# Mutating a helical minibinder against a fungal epoxide hydrolase

The target is an epoxide hydrolase from Xylariomycetidae.

Target sequence: MTGDSKDSLISALCGPEIWQWDSNGSCSISFKKDGTGLLRAGAELSIFIAAEFAWELKSSENTEDNPSFDIQITLTTRVHPYLRESRQHYTLLNEQALTSAAFQPKTYTIRLEEGRFDEPATPCVNSPPFLHRPPKFALRLSFDKSPFPPLEEWREEAKFAAEQCRFWEYKEFADKEVPRDGVLAALLHKVTG

Starting binder sequence: MSRRERRRIRRRRLRRAIRRSIRIIRSAIRAARRTGGSETALRWVRIALDNLERLRRMYRAAA

Folding the sequences together gives this model.
């Protein structure tokens, strides 16, 4: 029973290719079943973190209706595979932006939810919904604290990025955008499928 | 959603990105001053400026 719940969590966590904070994919996290993952922090075409990490799911004995799980994440300096070819253009990544403290093991409490969620980067809709409809997402991954390093773990030369973007506040990530134009068709497909 | 609406949304997103990029540049310059103009800090400023130029080109192309 506990093993089935843990396997289901791992499948859900690793199912999405990426968990996005923003629709442009500037800030994201992804997990693989082999115990590795990728963390990206960027803004407006700049990339500051593009790190592979190791992760391990810790046992949780609190598997209630709204389960929370502890996970250990250890960032490495190894560059995100999608950027390896471009490394010489992005030589100021990972250890060039972050102090050694950022690469120590850290424990997080995570939660996975199904529902209808706003894009984490723009959770408020101030425009009339019928004229400007922000995207909705079916899945949300939440952390008790941001997986992005806090300000103290940024080197002085790169602190401007963290100060301006406030990456340490990014604790929610989304996946599975709900199609706005095809919502009815998608619902009919689910019923028949 | 019409093609005109999609273009308007794209341009709005680019305007926001340009404004954020300008704020990032200002902060990078401030960081360069705090570090006495270190080579690393000046490289960050150059990268941010190049990216602003790219965003402005994308905005003009979305017209």
């Amino acid at each position: 029973m506990t093993g089935d719940s843990k396997d289901s969590l791992i499948s859900a966590l690793c199912g999405p290719e990426i968990w996005q904070w923003d629709s442009n994919g500037s800030c994201s996290i992804s997990f693989k079943k082999d115990g590795t993952g990728l963390l990206r922090a960027g803004a407006e075409l700049s990339i500051f973190i593009a790190a592979e990490f190791a992760w391990e799911l810790k046992s949780s004995e609190n598997t209630e209706d709204n389960p929370s799980f502890d996970i250990q994440i250890t960032l490495t300096t190894r560059v995100h595979p999608y950027l390896r070819e471009s490394r010489q253009h992005y030589t100021l990544l990972n250890e060039q932006a972050l102090t050694s403290a950022a690469f120590q093991p850290k424990t997080y409490t995570i939660r996975l939810e199904e529902g209808r969620f706003d894009e984490p980067a723009t959770p408020c809709v101030n425009s009339p919904p019928f004229l400007h409809r922000p995207p909705k997402f079916a899945l949300r991954l939440s952390f008790d604290k941001s997986p992005f390093p806090p300000l103290e773990e940024w080197r002085e030369e790169a602190k401007f990025a963290a100060e301006q973007c406030r990456f340490w506040e990014y604790k929610e990530f989304a996946d599975k955008e709900v199609p706005r134009d095809g919502v009815l068709a998608a619902l009919l497909h689910k019923v028949t499928g | 959603m019409s093609r005109r609406e999609r273009r308007r949304i794209r341009r709005r997103r680019l305007r926001r990105a340009i404004r954020r990029s300008i704020r990032i540049i200002r902060s990078a310059i401030r960081a360069a001053r705090r570090t006495g103009g270190s080579e690393t800090a000046l490289r960050w400023v150059r990268i941010a400026l190049d990216n602003l130029e790219r965003l402005r080109r994308m905005y003009r192309a979305a017209a």

All structures and outcomes here are computational predictions, untested by experiment.

## Candidate 1: R20W

R20W puts a bulky aromatic ring in place of an arginine in the binder's first helix. The starting design, which serves as the parent sequence, cannot be placed reliably on the target, so R20 has no assignable contacts. The mutation is predicted to be deleterious. The candidate's position is also uncertain, leaving the loss without a structural explanation.

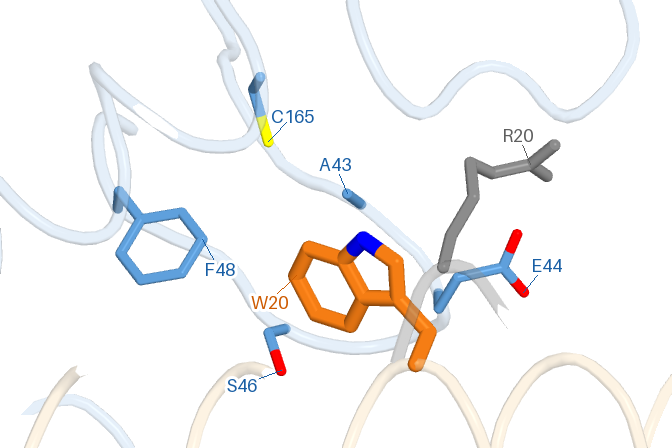
R20W near target E44, S46 and F48, with the old side chain gray, the new one orange and target residues blue. Dashes in these pictures mark polar contacts in a single prediction; a bond that most other predictions lack is treated as absent in the text.

## Candidate 2: I9L

I9L exchanges hydrophobic isomers early in the first helix, where isoleucine has no established partner. The change is predicted to be neutral. The binding mode remains unresolved, and the parent sequence is retained.

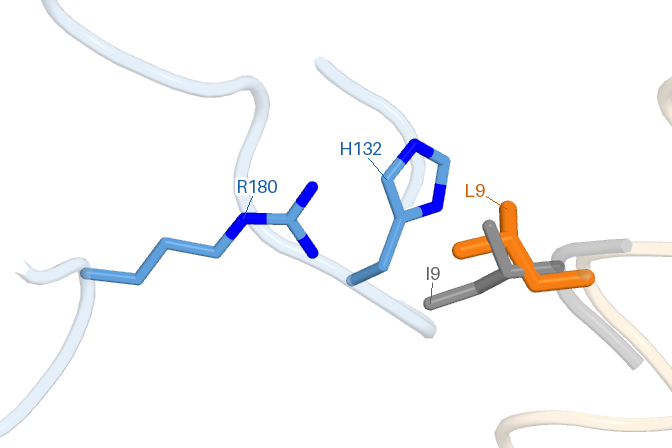
I9L with target H132 and R180.

## Candidate 3: I47L

I47L makes the same exchange in the binder's second helix, again without known contacts. In silico, the candidate performs about as well as the parent sequence. Moving the side chain's branch point yields no dependable placement, and I47 stays.

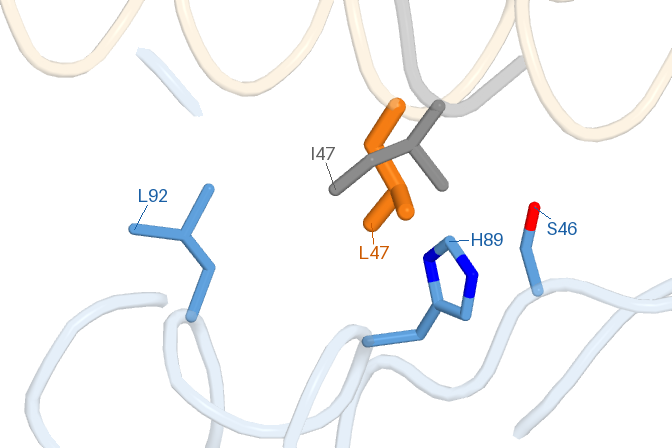
I47L with target S46, H89 and L92.

## Candidate 4: R20F

R20F replaces the first-helix arginine, whose partners are still undefined, with a smaller aromatic than tryptophan. The modelled interaction is essentially unchanged, so arginine is kept. With no trustworthy complex, it is unclear why phenylalanine is tolerated better than tryptophan.

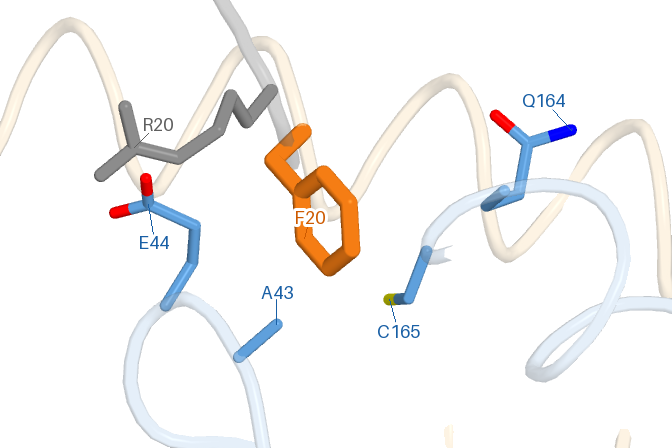
R20F with target E44, Q164 and C165.

## Candidate 5: S21R

S21R adds length and positive charge to the arginine-rich first helix, at a serine with no assigned contacts. It is predicted to diminish binding. The candidate docks ambiguously, so the cause cannot be traced.

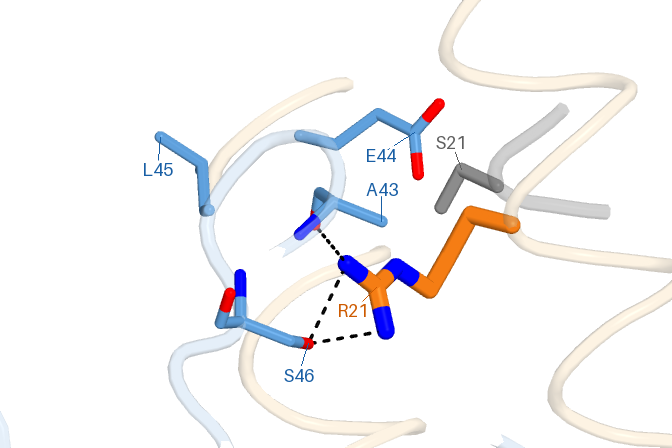
S21R beside target A43, E44, L45 and S46.

## Candidate 6: S38E

S38E introduces an acid into the loop between the binder's helices, where serine's surroundings are uncertain. The candidate underperforms in silico. No reliable contacts emerge to account for this.

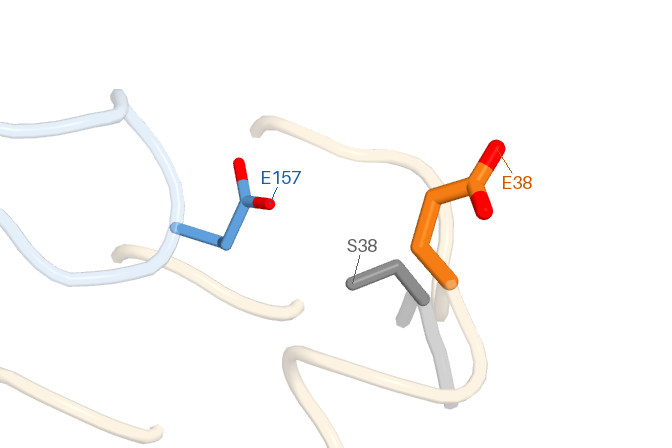
S38E with target E157.

## Candidate 7: A28E

A28E substitutes a long, charged side chain for a first-helix alanine with no defined partner yet. The modelled interaction gets weaker. The binder still lacks a settled orientation, so size and charge cannot be separated as causes.

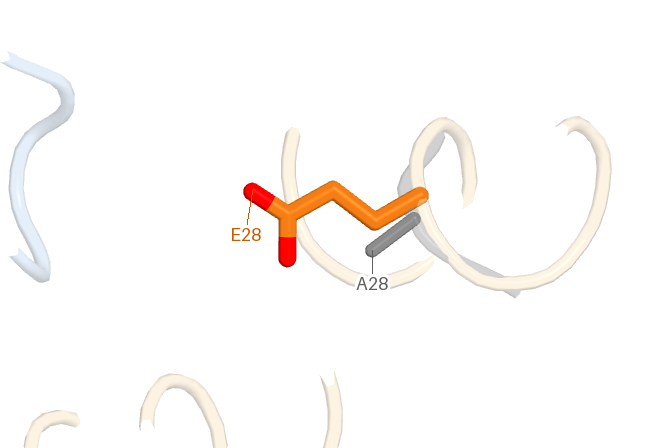
A28E, with the old binder superimposed on the new pose and no target residue near enough to draw.

## Candidate 8: W44F

W44F shrinks an aromatic residue in the second helix and removes its hydrogen-bond donor; the tryptophan's contacts are undetermined. The mutation is predicted to destabilize the complex. Either lost feature might matter, but the candidate's placement is too doubtful to tell.

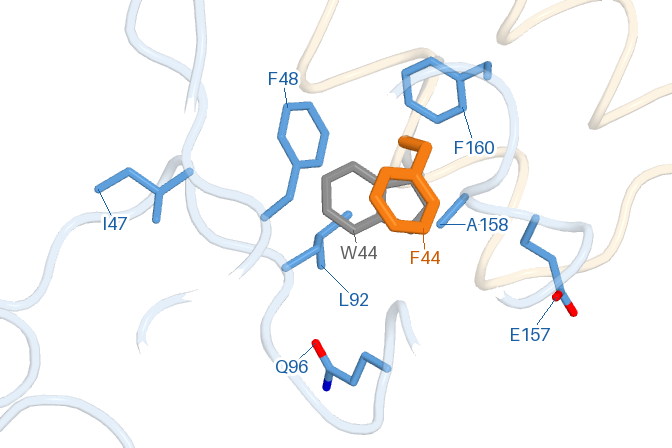
W44F among target F48, L92, E157, A158 and F160.

## Candidate 9: I24L

I24L moves a side-chain branch away from the backbone in the middle of the first helix, where isoleucine has no reliable contacts. It is predicted to boost binding, and the candidate becomes the parent sequence.

The binder now takes up a well-defined position, with L24 resting against F160 and Q164 on a target helix. Leucine favors helices more than isoleucine does, and its shape may also fit better beside the phenylalanine ring.

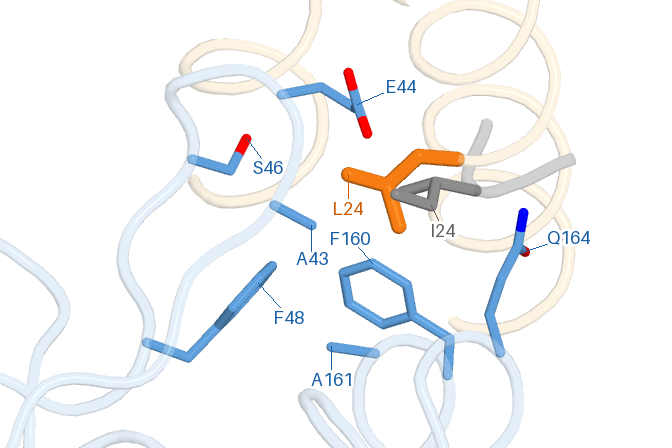
I24L with target residues including F48, F160, A161 and Q164.

## Candidate 10: A28V

A28V enlarges the binder alanine one helical turn beyond L24. In the parent sequence, its methyl group lies against target F160. The modelled interaction gets much weaker, and the defined binding mode disappears. Valine is hydrophobic enough for an aromatic neighbor, so the likelier problems are extra bulk and a branch close to the helix backbone.

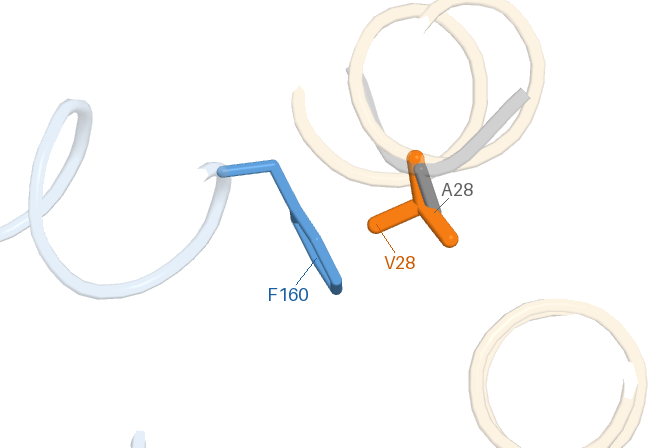
A28V with target F160, the variant superimposed on the earlier design's pose.

## Candidate 11: A28T

A28T tests a polar residue of valine's shape at the same contact between binder A28 and target F160. This mutation is predicted to be strongly deleterious, and no dependable interface remains. Glutamate, valine and threonine differ in polarity but are all larger than alanine, suggesting that space here is tight.

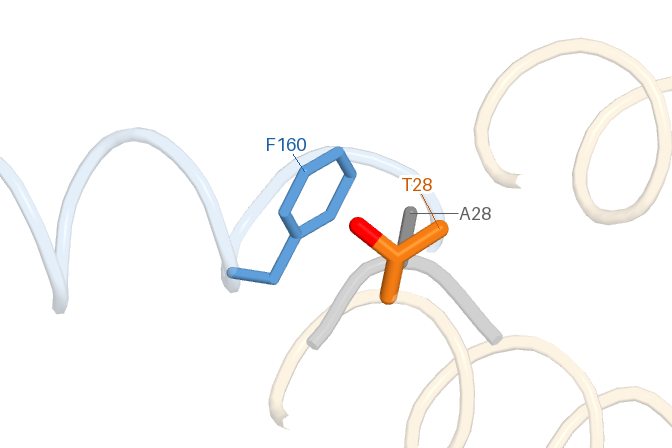
A28T beside target F160.

## Candidate 12: S38D

S38D places a short acid in the binder's loop, where serine only grazes target E157. The candidate underperforms by a wide margin in silico and can no longer be positioned reliably. Repulsion from E157 is a plausible cause, and would also fit the result for S38E.

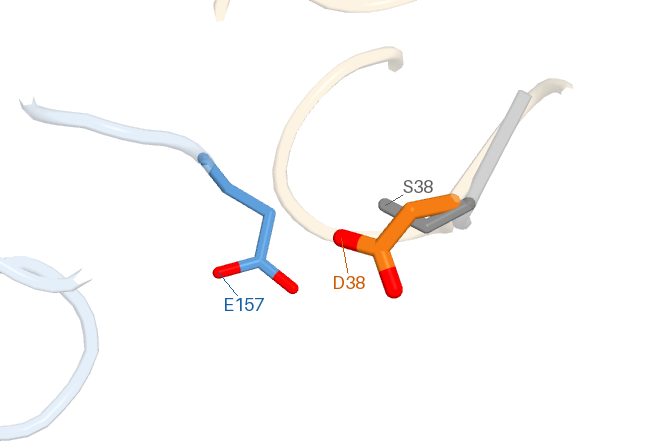
S38D with target E157, the variant superimposed on the earlier design's pose.

## Candidate 13: R34Y

R34Y alters the end of the binder's first helix, where arginine forms a salt bridge with target E156. The mutation is predicted to destabilize the complex severely, leaving its geometry uncertain. Uncharged tyrosine cannot preserve the ion pair, which probably helps hold this end of the binder in place.

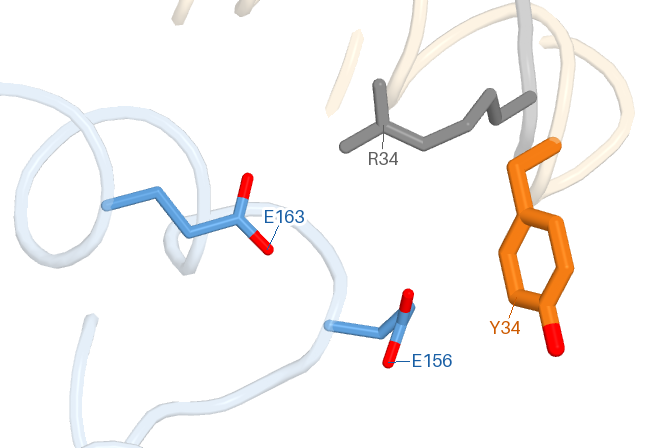
R34Y with target E156 and E163.

## Candidate 14: W44Y

W44Y replaces the second-helix tryptophan, which now packs against target F48, L92 and F160. The change is predicted to be beneficial and joins I24L in the parent sequence.

Y44 keeps those partners, also reaches target E157 and A158, and hydrogen-bonds to the backbone of target L92. Tyrosine seems to combine aromatic packing with a well-placed polar tip. The loss with phenylalanine is consistent with a role for the hydroxyl, although W44F was tested without I24L.

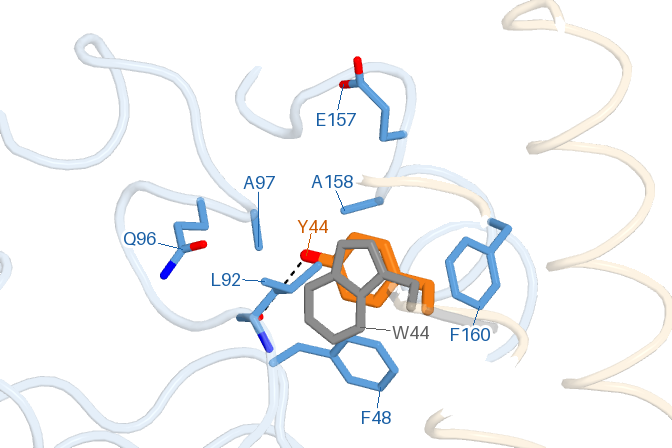
W44Y among target F48, L92, E157, A158 and F160.

## Candidate 15: T35E

T35E adds negative charge at the end of the first helix, where threonine sits against target E156 and E157. It is predicted to diminish binding sharply, and the binder loses its clear orientation. A carboxylate beside these glutamates would probably be repelled, echoing the loop mutations.

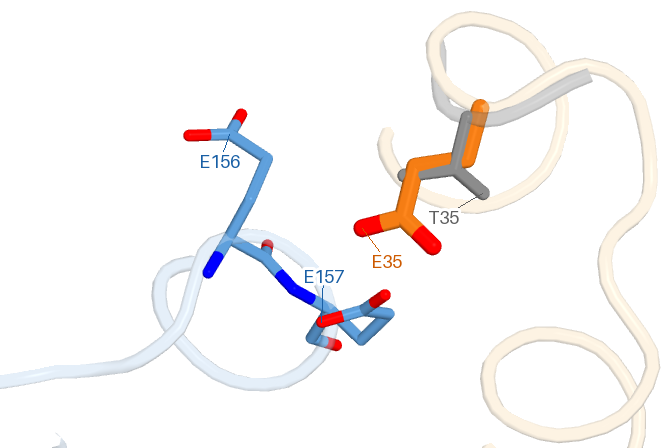
T35E with target E156 and E157, the variant superimposed on the earlier design's pose.

## Candidate 16: L55G

L55G removes a side chain late in the second helix that packs against L45 in a target loop. The modelled interaction becomes far weaker, with no credible placement remaining. Glycine both gives up the hydrophobic contact and tends to loosen helices; either could contribute.

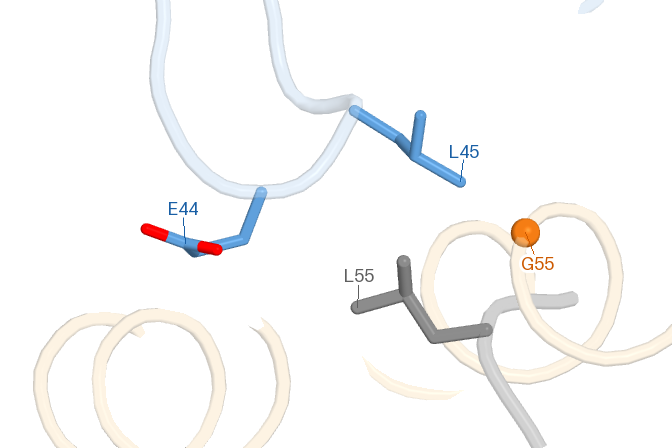
L55G with target E44 and L45, the variant superimposed on the earlier design's pose.

## Candidate 17: I47N

I47N turns a hydrophobic second-helix residue, which contacts target T91, into a polar one of similar size. The candidate outperforms the parent sequence in silico, and the mutation is carried forward.

N47 lies against target L92 instead and shows no hydrogen bond to the target, so the contacts do not clearly explain the gain. An amide may suit a partly exposed site, which would fit the lack of benefit from leucine, though I47L was tested in the starting design.

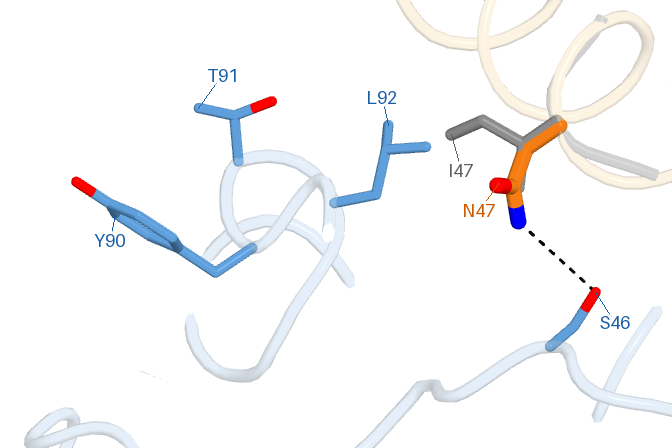
I47N with target S46, Y90, T91 and L92.

## The resulting design

The best design is I24L+W44Y+I47N. It far outperforms the starting sequence in silico, and its interface is predicted with confidence.

Final binder sequence: MSRRERRRIRRRRLRRAIRRSIRLIRSAIRAARRTGGSETALRYVRNALDNLERLRRMYRAAA

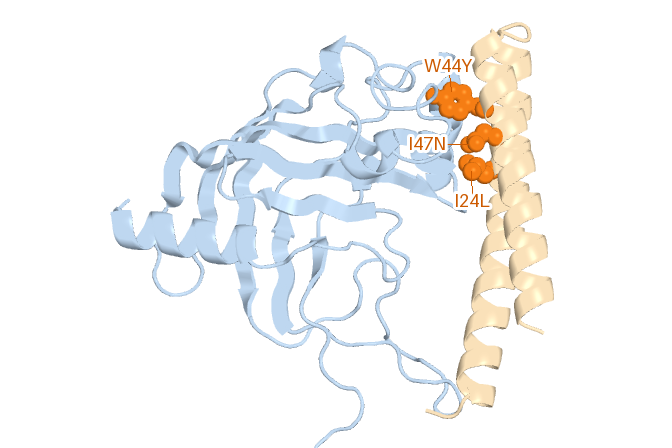
The final complex, with the target pale blue, the binder pale orange and the mutated side chains as orange spheres.

## What the target wants from a binder

The predictions favor a binder that covers target F160 with side chains from both helices. The first helix supplies L24, S27, A28 and A31, with S27 also hydrogen-bonding to target Q164. Leucine is preferred to isoleucine at position 24, and position 28 appears to need alanine's small size. From the second helix, Y44 provides an aromatic ring among target F48, L92 and F160, together with a hydrogen bond to the L92 backbone. Nearby, asparagine is favored over isoleucine at position 47.

Around target E156, E157 and E163, the models favor positive or small neutral side chains. In the final design, binder R34 forms salt bridges with E156 and E163, while T35, T40 and A41 lie against E157.

At the target's E44 and L45 loop, binder R20 forms a salt bridge with E44, although its neutral replacement by phenylalanine in the starting design leaves its importance uncertain. Binder L55 offers hydrophobic packing against L45. Binder N51, never mutated, hydrogen-bonds to the L45 backbone and to target S46.

The predictions argue against enlarging binder position 28, removing the positive charge at 34, placing acids at 35 or 38, and putting glycine at 55. With less structural support, they also disfavor tryptophan at 20, arginine at 21 and phenylalanine at 44.